Substitutions in a nanobody modelled against a bacterial superoxide dismutase

The surface covered by the binder was made mostly of loops: an aromatic stretch near the target's N terminus, an acidic patch beside it, and a C-terminal tail bearing arginine, methionine and tryptophan. The target was a protein listed as a bacterial superoxide dismutase, possibly a single domain of it, and the binder was a nanobody. All structures and changes in binding came from a computational model judging predicted interfaces, not from measurement.

Target sequence: MYRVIEMYGDYEPWWFIEGWEEDVIMSQSFDKYYDALKYYKSCWFELEKKNPLYKSRSDLMTIFWDPADKRWCDECDEYLQQYHSLALLQDEQVIPDEKLRPGYEKQTGQEKHRSCRMKWR

Starting nanobody: QVQLVESGGGLVQPGGSLRLSCAASGITGDVLLVGWYRQAPGKQRELVARSRSGGRTKYADSVKGRFTISRDNDKSTVYLQMNSLKPEDTAVYYCNIATGEDGGSGATYSWGQGTQVTVSS

Backbone model:
């Protein structure tokens, strides 16, 4: 079972912290891997049109963002970058190593993305 | 590498207050979530409070209105203010944090050693 998801929120798609499913705004399931992959690529292209920045990984997870898309966080006392994200999951997990797609590893520019994080440095 | 040290536990009468502290060190990466759990003898460890770095703080129903999670980023410390304590709050209290490092997948959860809270006449 393969699932392509889109998320919107404070985090990159790859942390899976408790409650991460609350950020899912679209989900589509597939029996066949290559059907899921085609759908992932289609969604990827549409999000690229709407967002100037992205970081795409070989494990079929991507964040997209617009630097202007921020929300105020009262608890943080700051504006937090918002992300649109895509992931292709196999059995609700990151794809196994044999399915990695190195050609999908790419990102825009040198601009650092910043997620909503506690700054303990 | 990450070390969490709880303090502030002790013996207190019903209706009393305590403030627990959790000092963190050795963090390499971003802190995504902080939390407090407790475990009474013979029972499973249960969530007391957690706070995601973007907000969305959650409390167990049994402690809502009485307990408050907070943090001081300059001191790398998480707090649990416990008011109106009851005998059923007696437990070992553990803090945890979820961290993420650049290029990784899945957050890493680290736990403290626990601090005993006893509420008794």
């Amino acid at each position: 079972m393969y699932r392509v998801i889109e998320m919107y929120g404070d985090y990159e798609p790859w942390w899976f912290i408790e409650g991460w499913e609350e950020d899912v705004i679209m989900s589509q399931s597939f029996d066949k891997y290559y059907d899921a992959l085609k759908y992932y690529k289609s969604c990827w292209f549409e999000l690229e049109k709407k967002n100037p920045l992205y970081k795409s990984r070989s494990d079929l997870m991507t964040i997209f963002w617009d630097p202007a898309d921020k929300r105020w966080c009262d608890e943080c006392d700051e504006y937090l970058q918002q992300y649109h994200s895509l992931a292709l999951l196999q059995d609700e997990q990151v794809i196994p190593d044999e399915k990695l797609r190195p050609g999908y590893e790419k990102q825009t520019g040198q601009e650092k993305h910043r997620s909503c994080r506690m700054k303990w440095r | 590498q990450v070390q969490l040290v709880e303090s502030g536990g002790g013996l207190v009468q019903p209706g009393g207050s305590l403030r627990l502290s959790c000092a963190a060190s050795g963090i390499t990466g971003d802190v995504l979530l902080v939390g407090w759990y407790r475990q009474a003898p013979g029972k499973q460890r249960e969530l007391v409070a957690r706070s995601r770095s973007g907000g969305r703080t959650k409390y167990a129903d049994s402690v809502k209105g009485r307990f408050t999670i907070s943090r001081d980023n300059d001191k790398s410390t998480v707090y649990l203010q416990m008011n109106s304590l009851k005998p059923e709050d007696t437990a070992v209290y553990y803090c945890n944090i979820a961290t993420g490092e650049d290029g990784g997948s899945g957050a890493t959860y680290s736990w403290g050693q626990g601090t005993q809270v006893t509420v008794s006449s």

Residues are numbered sequentially along each chain, not by an antibody scheme. Each round altered the best design so far and was compared with it.

Round 1 combined D30S in CDR1 with S53P in CDR2, which I would call a predicted loser for binding. The binder's Asp30 had formed a salt bridge with target Arg117, whereas serine only grazed target Ser115. Binder Ser53 had hydrogen-bonded to the target's Tyr11 and Cys116 backbone. Proline, lacking both a hydroxyl and a backbone NH, packed there without those bonds. Either loss could have mattered, and the pair was discarded.

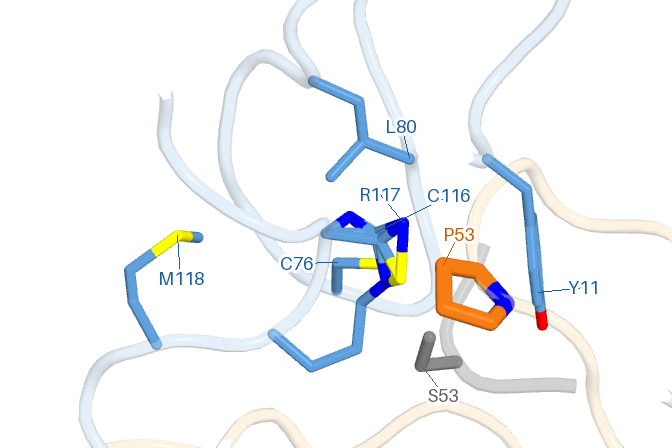
S53P near target Tyr11, Cys116 and Arg117, with the old side chain gray, the new one orange and target residues blue. In every panel, a dashed line is a polar contact in that particular model; the description keeps to bonds found in a majority of the models.

Round 2 introduced G104S and A107P in CDR3, and as a result much predicted affinity was lost. The backbones of binder Gly104 and Ala107 had bonded to target Arg57 and the Trp15 backbone, respectively. The variant could not be placed reliably on the target, leaving no new contacts to interpret, and was dropped.

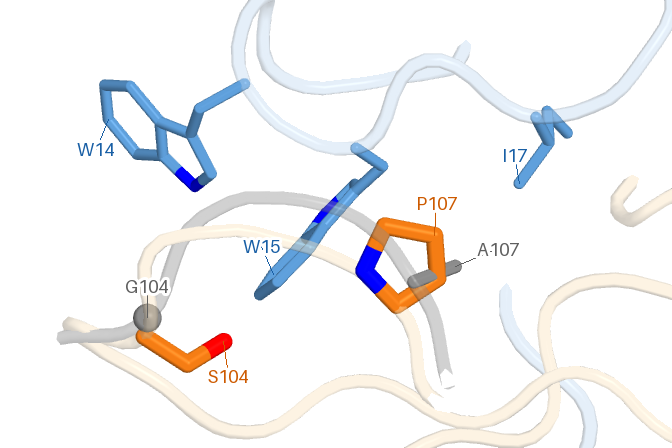
A107P and G104S, laid onto the earlier design's pose, near target Trp14, Trp15 and Ile17.

Carrying L33F in CDR1 and G55E in CDR2, the binder of round 3 was predicted to bind far worse. Phenylalanine packed against target Ile17 and Glu18, which leucine had scarcely reached. Glutamate found no stable partner where glycine had brushed target Cys73 and Glu75, perhaps because like charges repel. Binder Ser53 also traded its bonds to target Tyr11 for others. Neither substitution was kept.

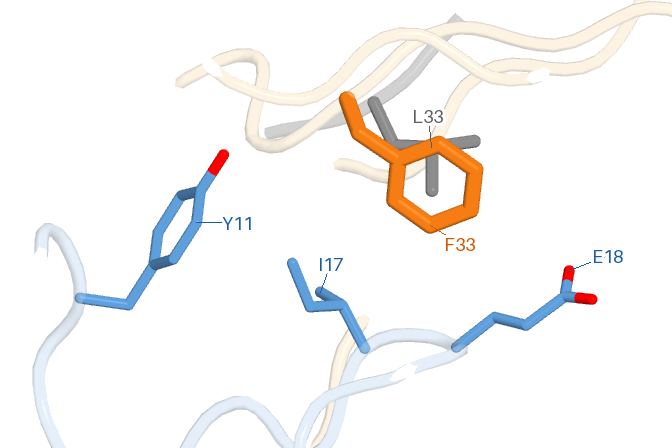
L33F beside target Tyr11, Ile17 and Glu18.

Round 4 tested A107P alone, and I would call it a heavy loser in predicted binding. Again no credible complex emerged. Proline cannot donate a backbone hydrogen bond and restricts the chain, so it probably broke the pairing with target Trp15. This rejected substitution was enough to account for round 2.

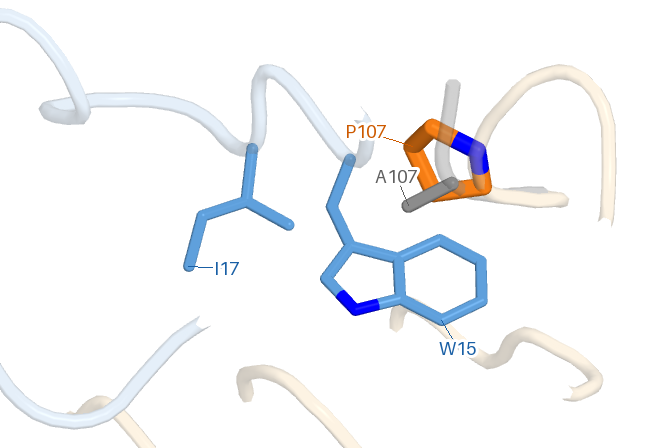
A107P beside target Trp15 and Ile17.

With I27L in round 5, predicted affinity was neither gained nor lost. Both isomers packed against target Trp120 from CDR1, suggesting that the indole ring accepted either aliphatic shape. Isoleucine stayed.

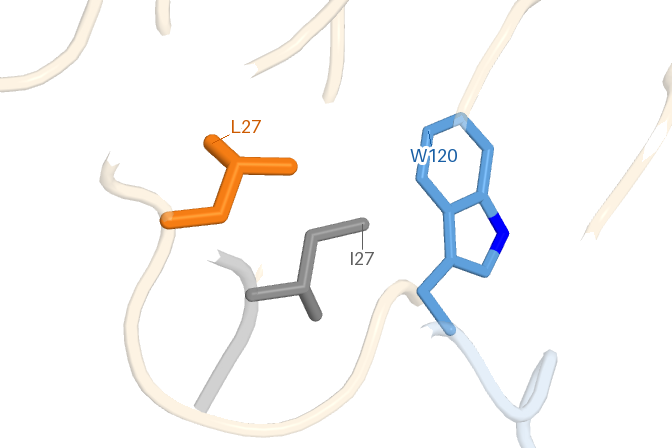
I27L beside target Trp120.

Carrying I97W in CDR3, the binder of round 6 was expected to bind like the best design so far. Tryptophan packed against target Trp120, which isoleucine had only skimmed, but binder Ala24 and Val34 lost their hold on that ring. The added bulk seemingly exchanged one contact for others, and it was not retained.

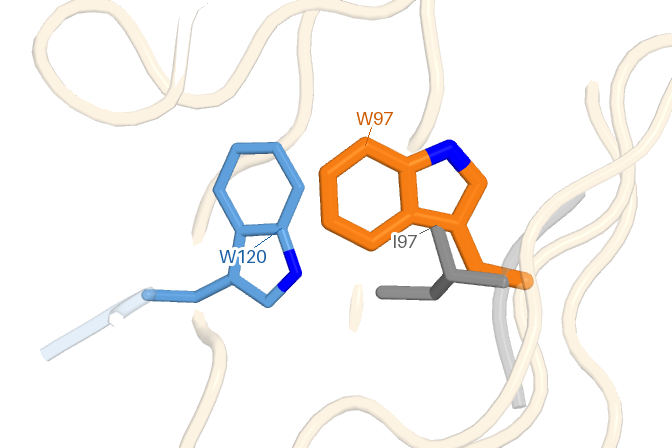
I97W beside target Trp120.

Round 7 paired I27F with S105R in CDR3, a combination I would call a predicted winner. Phenylalanine kept the packing on target Trp120 and extended it to Arg121. Binder Ser105 had hydrogen-bonded to target Arg57; the longer arginine reached the target's Asp59 and Asp97 to form salt bridges and lay against Val94. These gains apparently outweighed its nearness to the positive Arg57, although the two substitutions could not be credited separately. Both were carried forward.

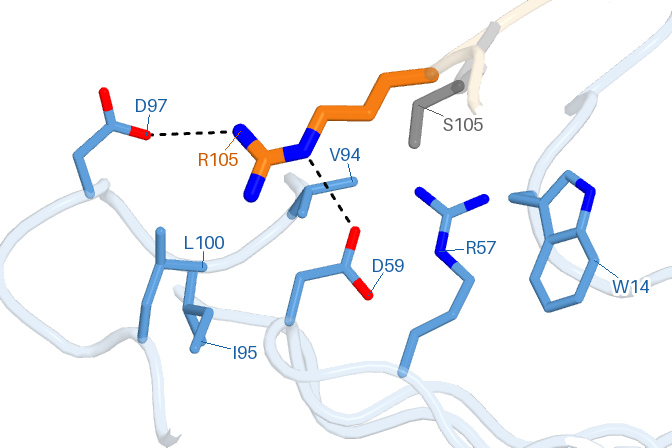
S105R among target Arg57, Asp59, Val94 and Asp97.

Round 8 made D30E and G100R, the latter in CDR3, and predicted affinity fell sharply. Glutamate preserved the salt bridge to target Arg117, while arginine packed on target Trp15, which glycine had hardly met, and bonded to His113. Elsewhere, binder Arg50 lost its salt bridge to target Glu18, and packing on the target's Met118 and Arg121 diminished. The new contacts may have displaced established ones, and the pair was set aside.

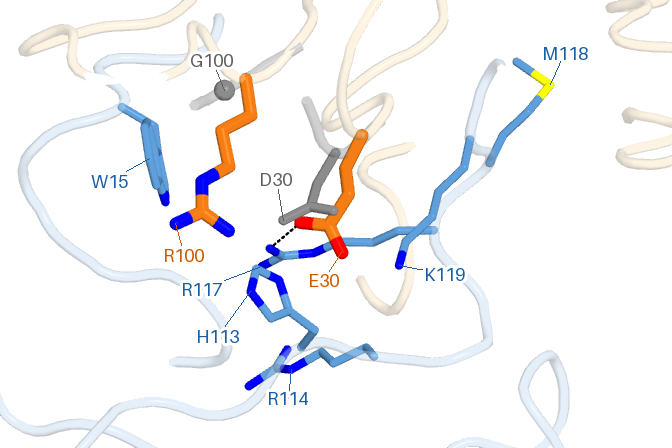
D30E and G100R near target Trp15, His113 and Arg117.

Carrying G104L, the binder of round 9 was predicted to bind about as well as before. The backbone bond to target Arg57 disappeared, and leucine only brushed the target's Trp14, Trp15 and Arg57. That bond therefore seemed dispensable, but glycine remained.

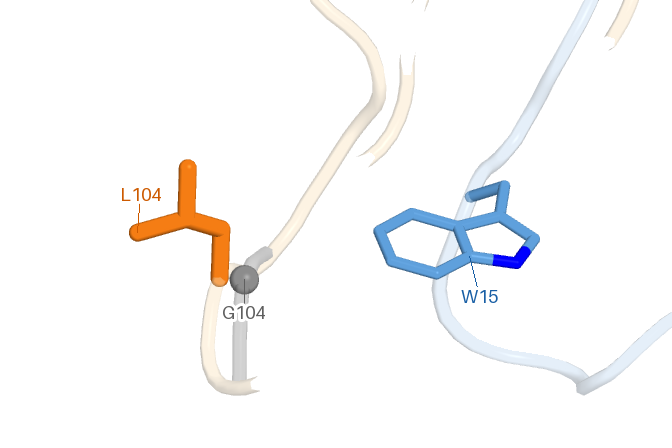
G104L near target Trp15.

Round 10 revisited L33F by itself, and I would call it neutral for predicted binding. Leucine by now packed against target Ile17 and Glu18, whereas phenylalanine touched only Glu18. Binder Arg50 and Arg52 gained bonds to the target backbone, while binder Arg56 lost a salt bridge to target Asp23. The substitution was not adopted, but it cast suspicion on G55E in round 3, albeit in a different background.

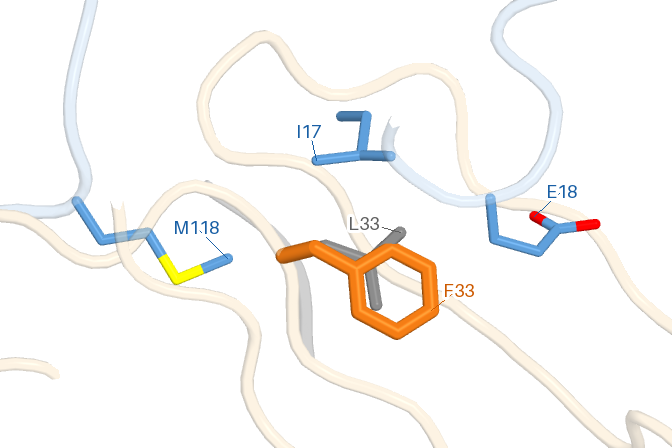
L33F beside target Ile17 and Glu18.

As a result of R52M in CDR2, round 11 gained predicted affinity. The binder's Arg52 had originally formed salt bridges with target Glu22 and Asp23, but by this stage it only packed against Tyr11 and Ile17. Methionine kept that packing and added target Gly19, while binder Arg56 gained a salt bridge to Glu22. A flexible, uncharged side chain probably suited this hydrophobic spot better than an unpaired charge. It was carried forward.

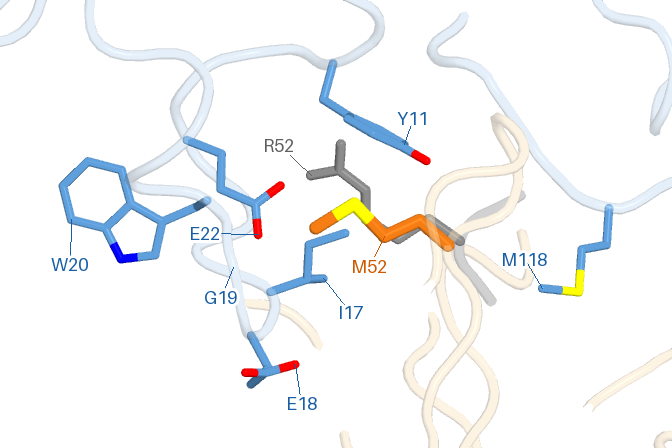
R52M among target Tyr11, Ile17, Gly19 and Glu22.

Carrying G55N and G106F, the binder of round 12 was computed to bind far worse. Asn55 made a backbone bond to target Glu75, which glycine had merely approached. In CDR3, Phe106 preserved the backbone pairing with target Trp14 and added packing on Phe16 and Val94. In CDR2, however, Arg50, Met52 and Ser53 lost contacts with target Glu18, Gly19 and Cys116, respectively. Replacing Gly55 may have distorted that loop, though this was not isolated. Both were discarded.

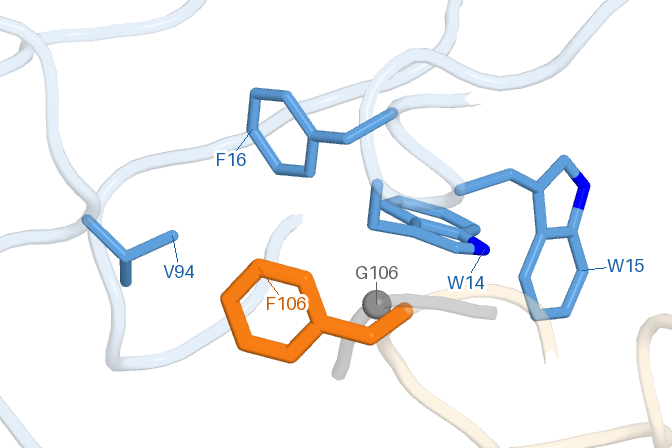
G106F near target Trp14, Phe16 and Val94.

Round 13 joined L32I in CDR1 with Y109N in CDR3, which I would call a severe predicted loss. Isoleucine kept leucine's packing on target Trp15 and Ile17 and added Tyr11. Binder Tyr109 had bonded to the backbone of target Glu18, whereas asparagine, probably too short, made no lasting contact. Binder Arg50 also lost its salt bridge to Glu18. Loosening of this edge was a plausible cause, and neither change survived.

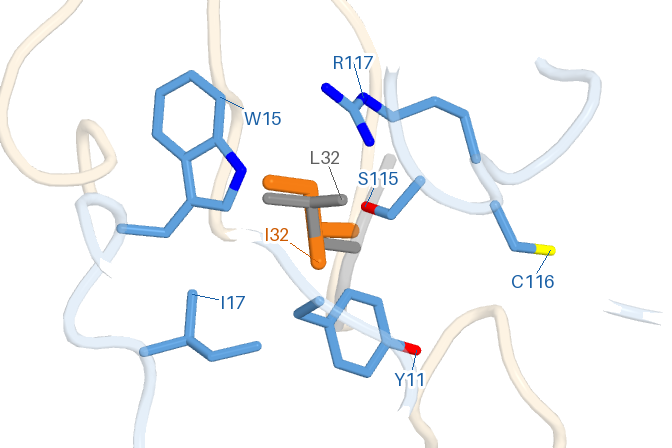
L32I among target Tyr11, Trp15 and Ile17.

With D30Y and G106Y in round 14, predicted affinity rose. Binder Asp30 gave up salt bridges to target Arg114 and Arg117, and tyrosine instead packed against Trp15, Ser115 and Arg117, so an acid was evidently not essential there. Binder Tyr106 kept the backbone pairing with target Trp14 and, like phenylalanine earlier, covered Phe16 and Val94, but it also hydrogen-bonded to the Val94 backbone. The rings probably added useful buried surface, in unknown shares. Both were carried forward.

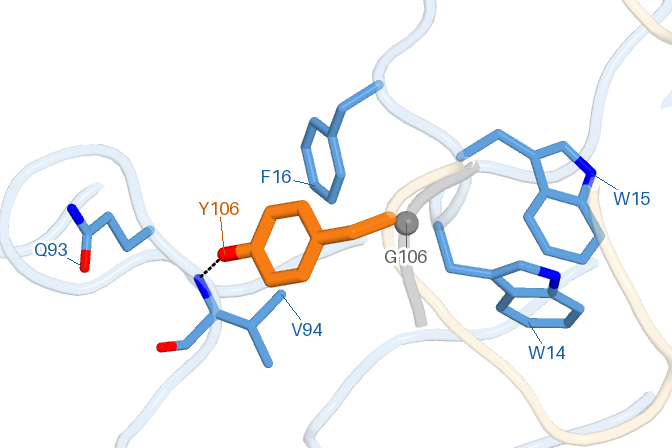
G106Y near target Trp14, Phe16 and Val94.

Carrying G104D, the binder of round 15 was predicted to bind like the best design so far. Aspartate retained the backbone bond to target Arg57 without forming a salt bridge. As with leucine, the side chain seemed to contribute little, and glycine was kept.

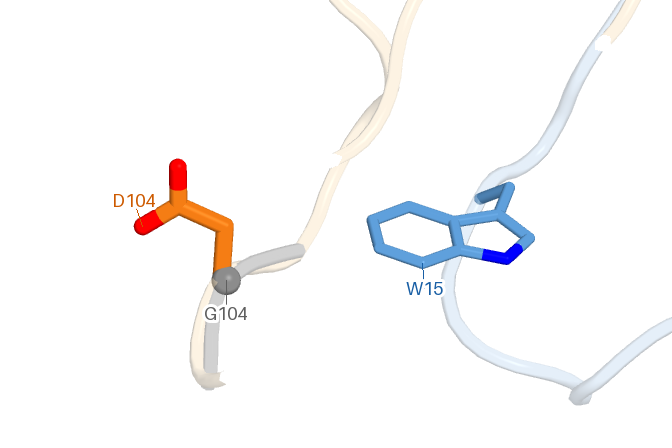
G104D near target Trp15.

Round 16 combined L32R with G54P in CDR2, and I would call the pair a large predicted loser. Arginine retained leucine's packing and added a salt bridge to target Glu12. Proline packed against target Cys73 and Glu75 but lost glycine's backbone bonds to the target's Tyr11 and Arg71, and binder Tyr30 slipped off target Ser115 and Arg117. The rigid proline was a plausible, unproven culprit. The pair was rejected.

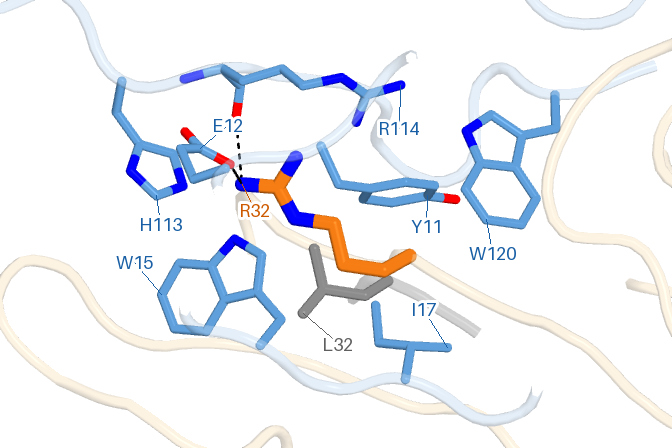
L32R near target Tyr11, Glu12, Trp15 and Ile17.

The best design overall came from round 14 and carried I27F, D30Y, R52M, S105R and G106Y. It was predicted to bind far better than the starting nanobody, with a confidently modelled interface.

Final nanobody: QVQLVESGGGLVQPGGSLRLSCAASGFTGYVLLVGWYRQAPGKQRELVARSMSGGRTKYADSVKGRFTISRDNDKSTVYLQMNSLKPEDTAVYYCNIATGEDGGRYATYSWGQGTQVTVSS

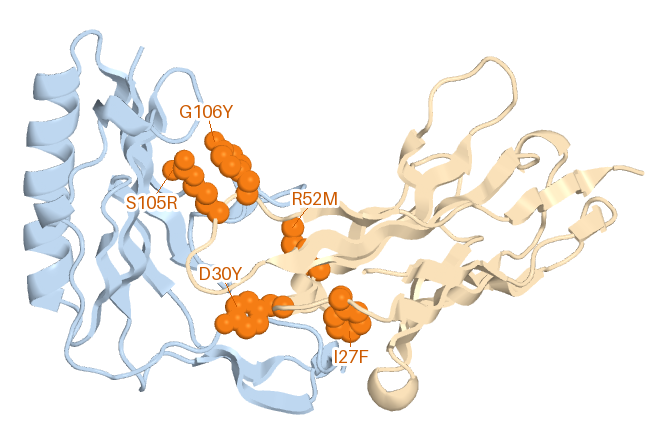
The whole final complex, with the target pale blue, the binder pale orange and side chains that differ from the start as orange spheres.

The predictions favored a binder that combined backbone pairing with hydrophobic cover. Binder positions 31, 106 and 107 paired with the backbones of target Met118, Trp14 and Trp15, while Ser53 and Gly54 bonded to target Tyr11. Around these anchors, the best design placed phenylalanine at 27 against target Trp120, tyrosines at 30 and 106 against target Trp15 and Phe16, and leucine at 32 and methionine at 52 against target Tyr11 and Ile17. Of the retained substitutions, only R52M was shown to help on its own. Positive charge was favored where it met target acids, with binder Arg50 and Arg56 at the Glu22 and Asp23 patch and Arg105 at Asp59 and Asp97.

The clearest thing to avoid was proline at binder position 107. Proline at 53 or 54, replacement of Gly55 or Tyr109, and arginine at 100 were also suspect, although each appeared only alongside another substitution. Extra bulk at 33 or 97 and new side chains at 104 were tolerated but brought no predicted gain.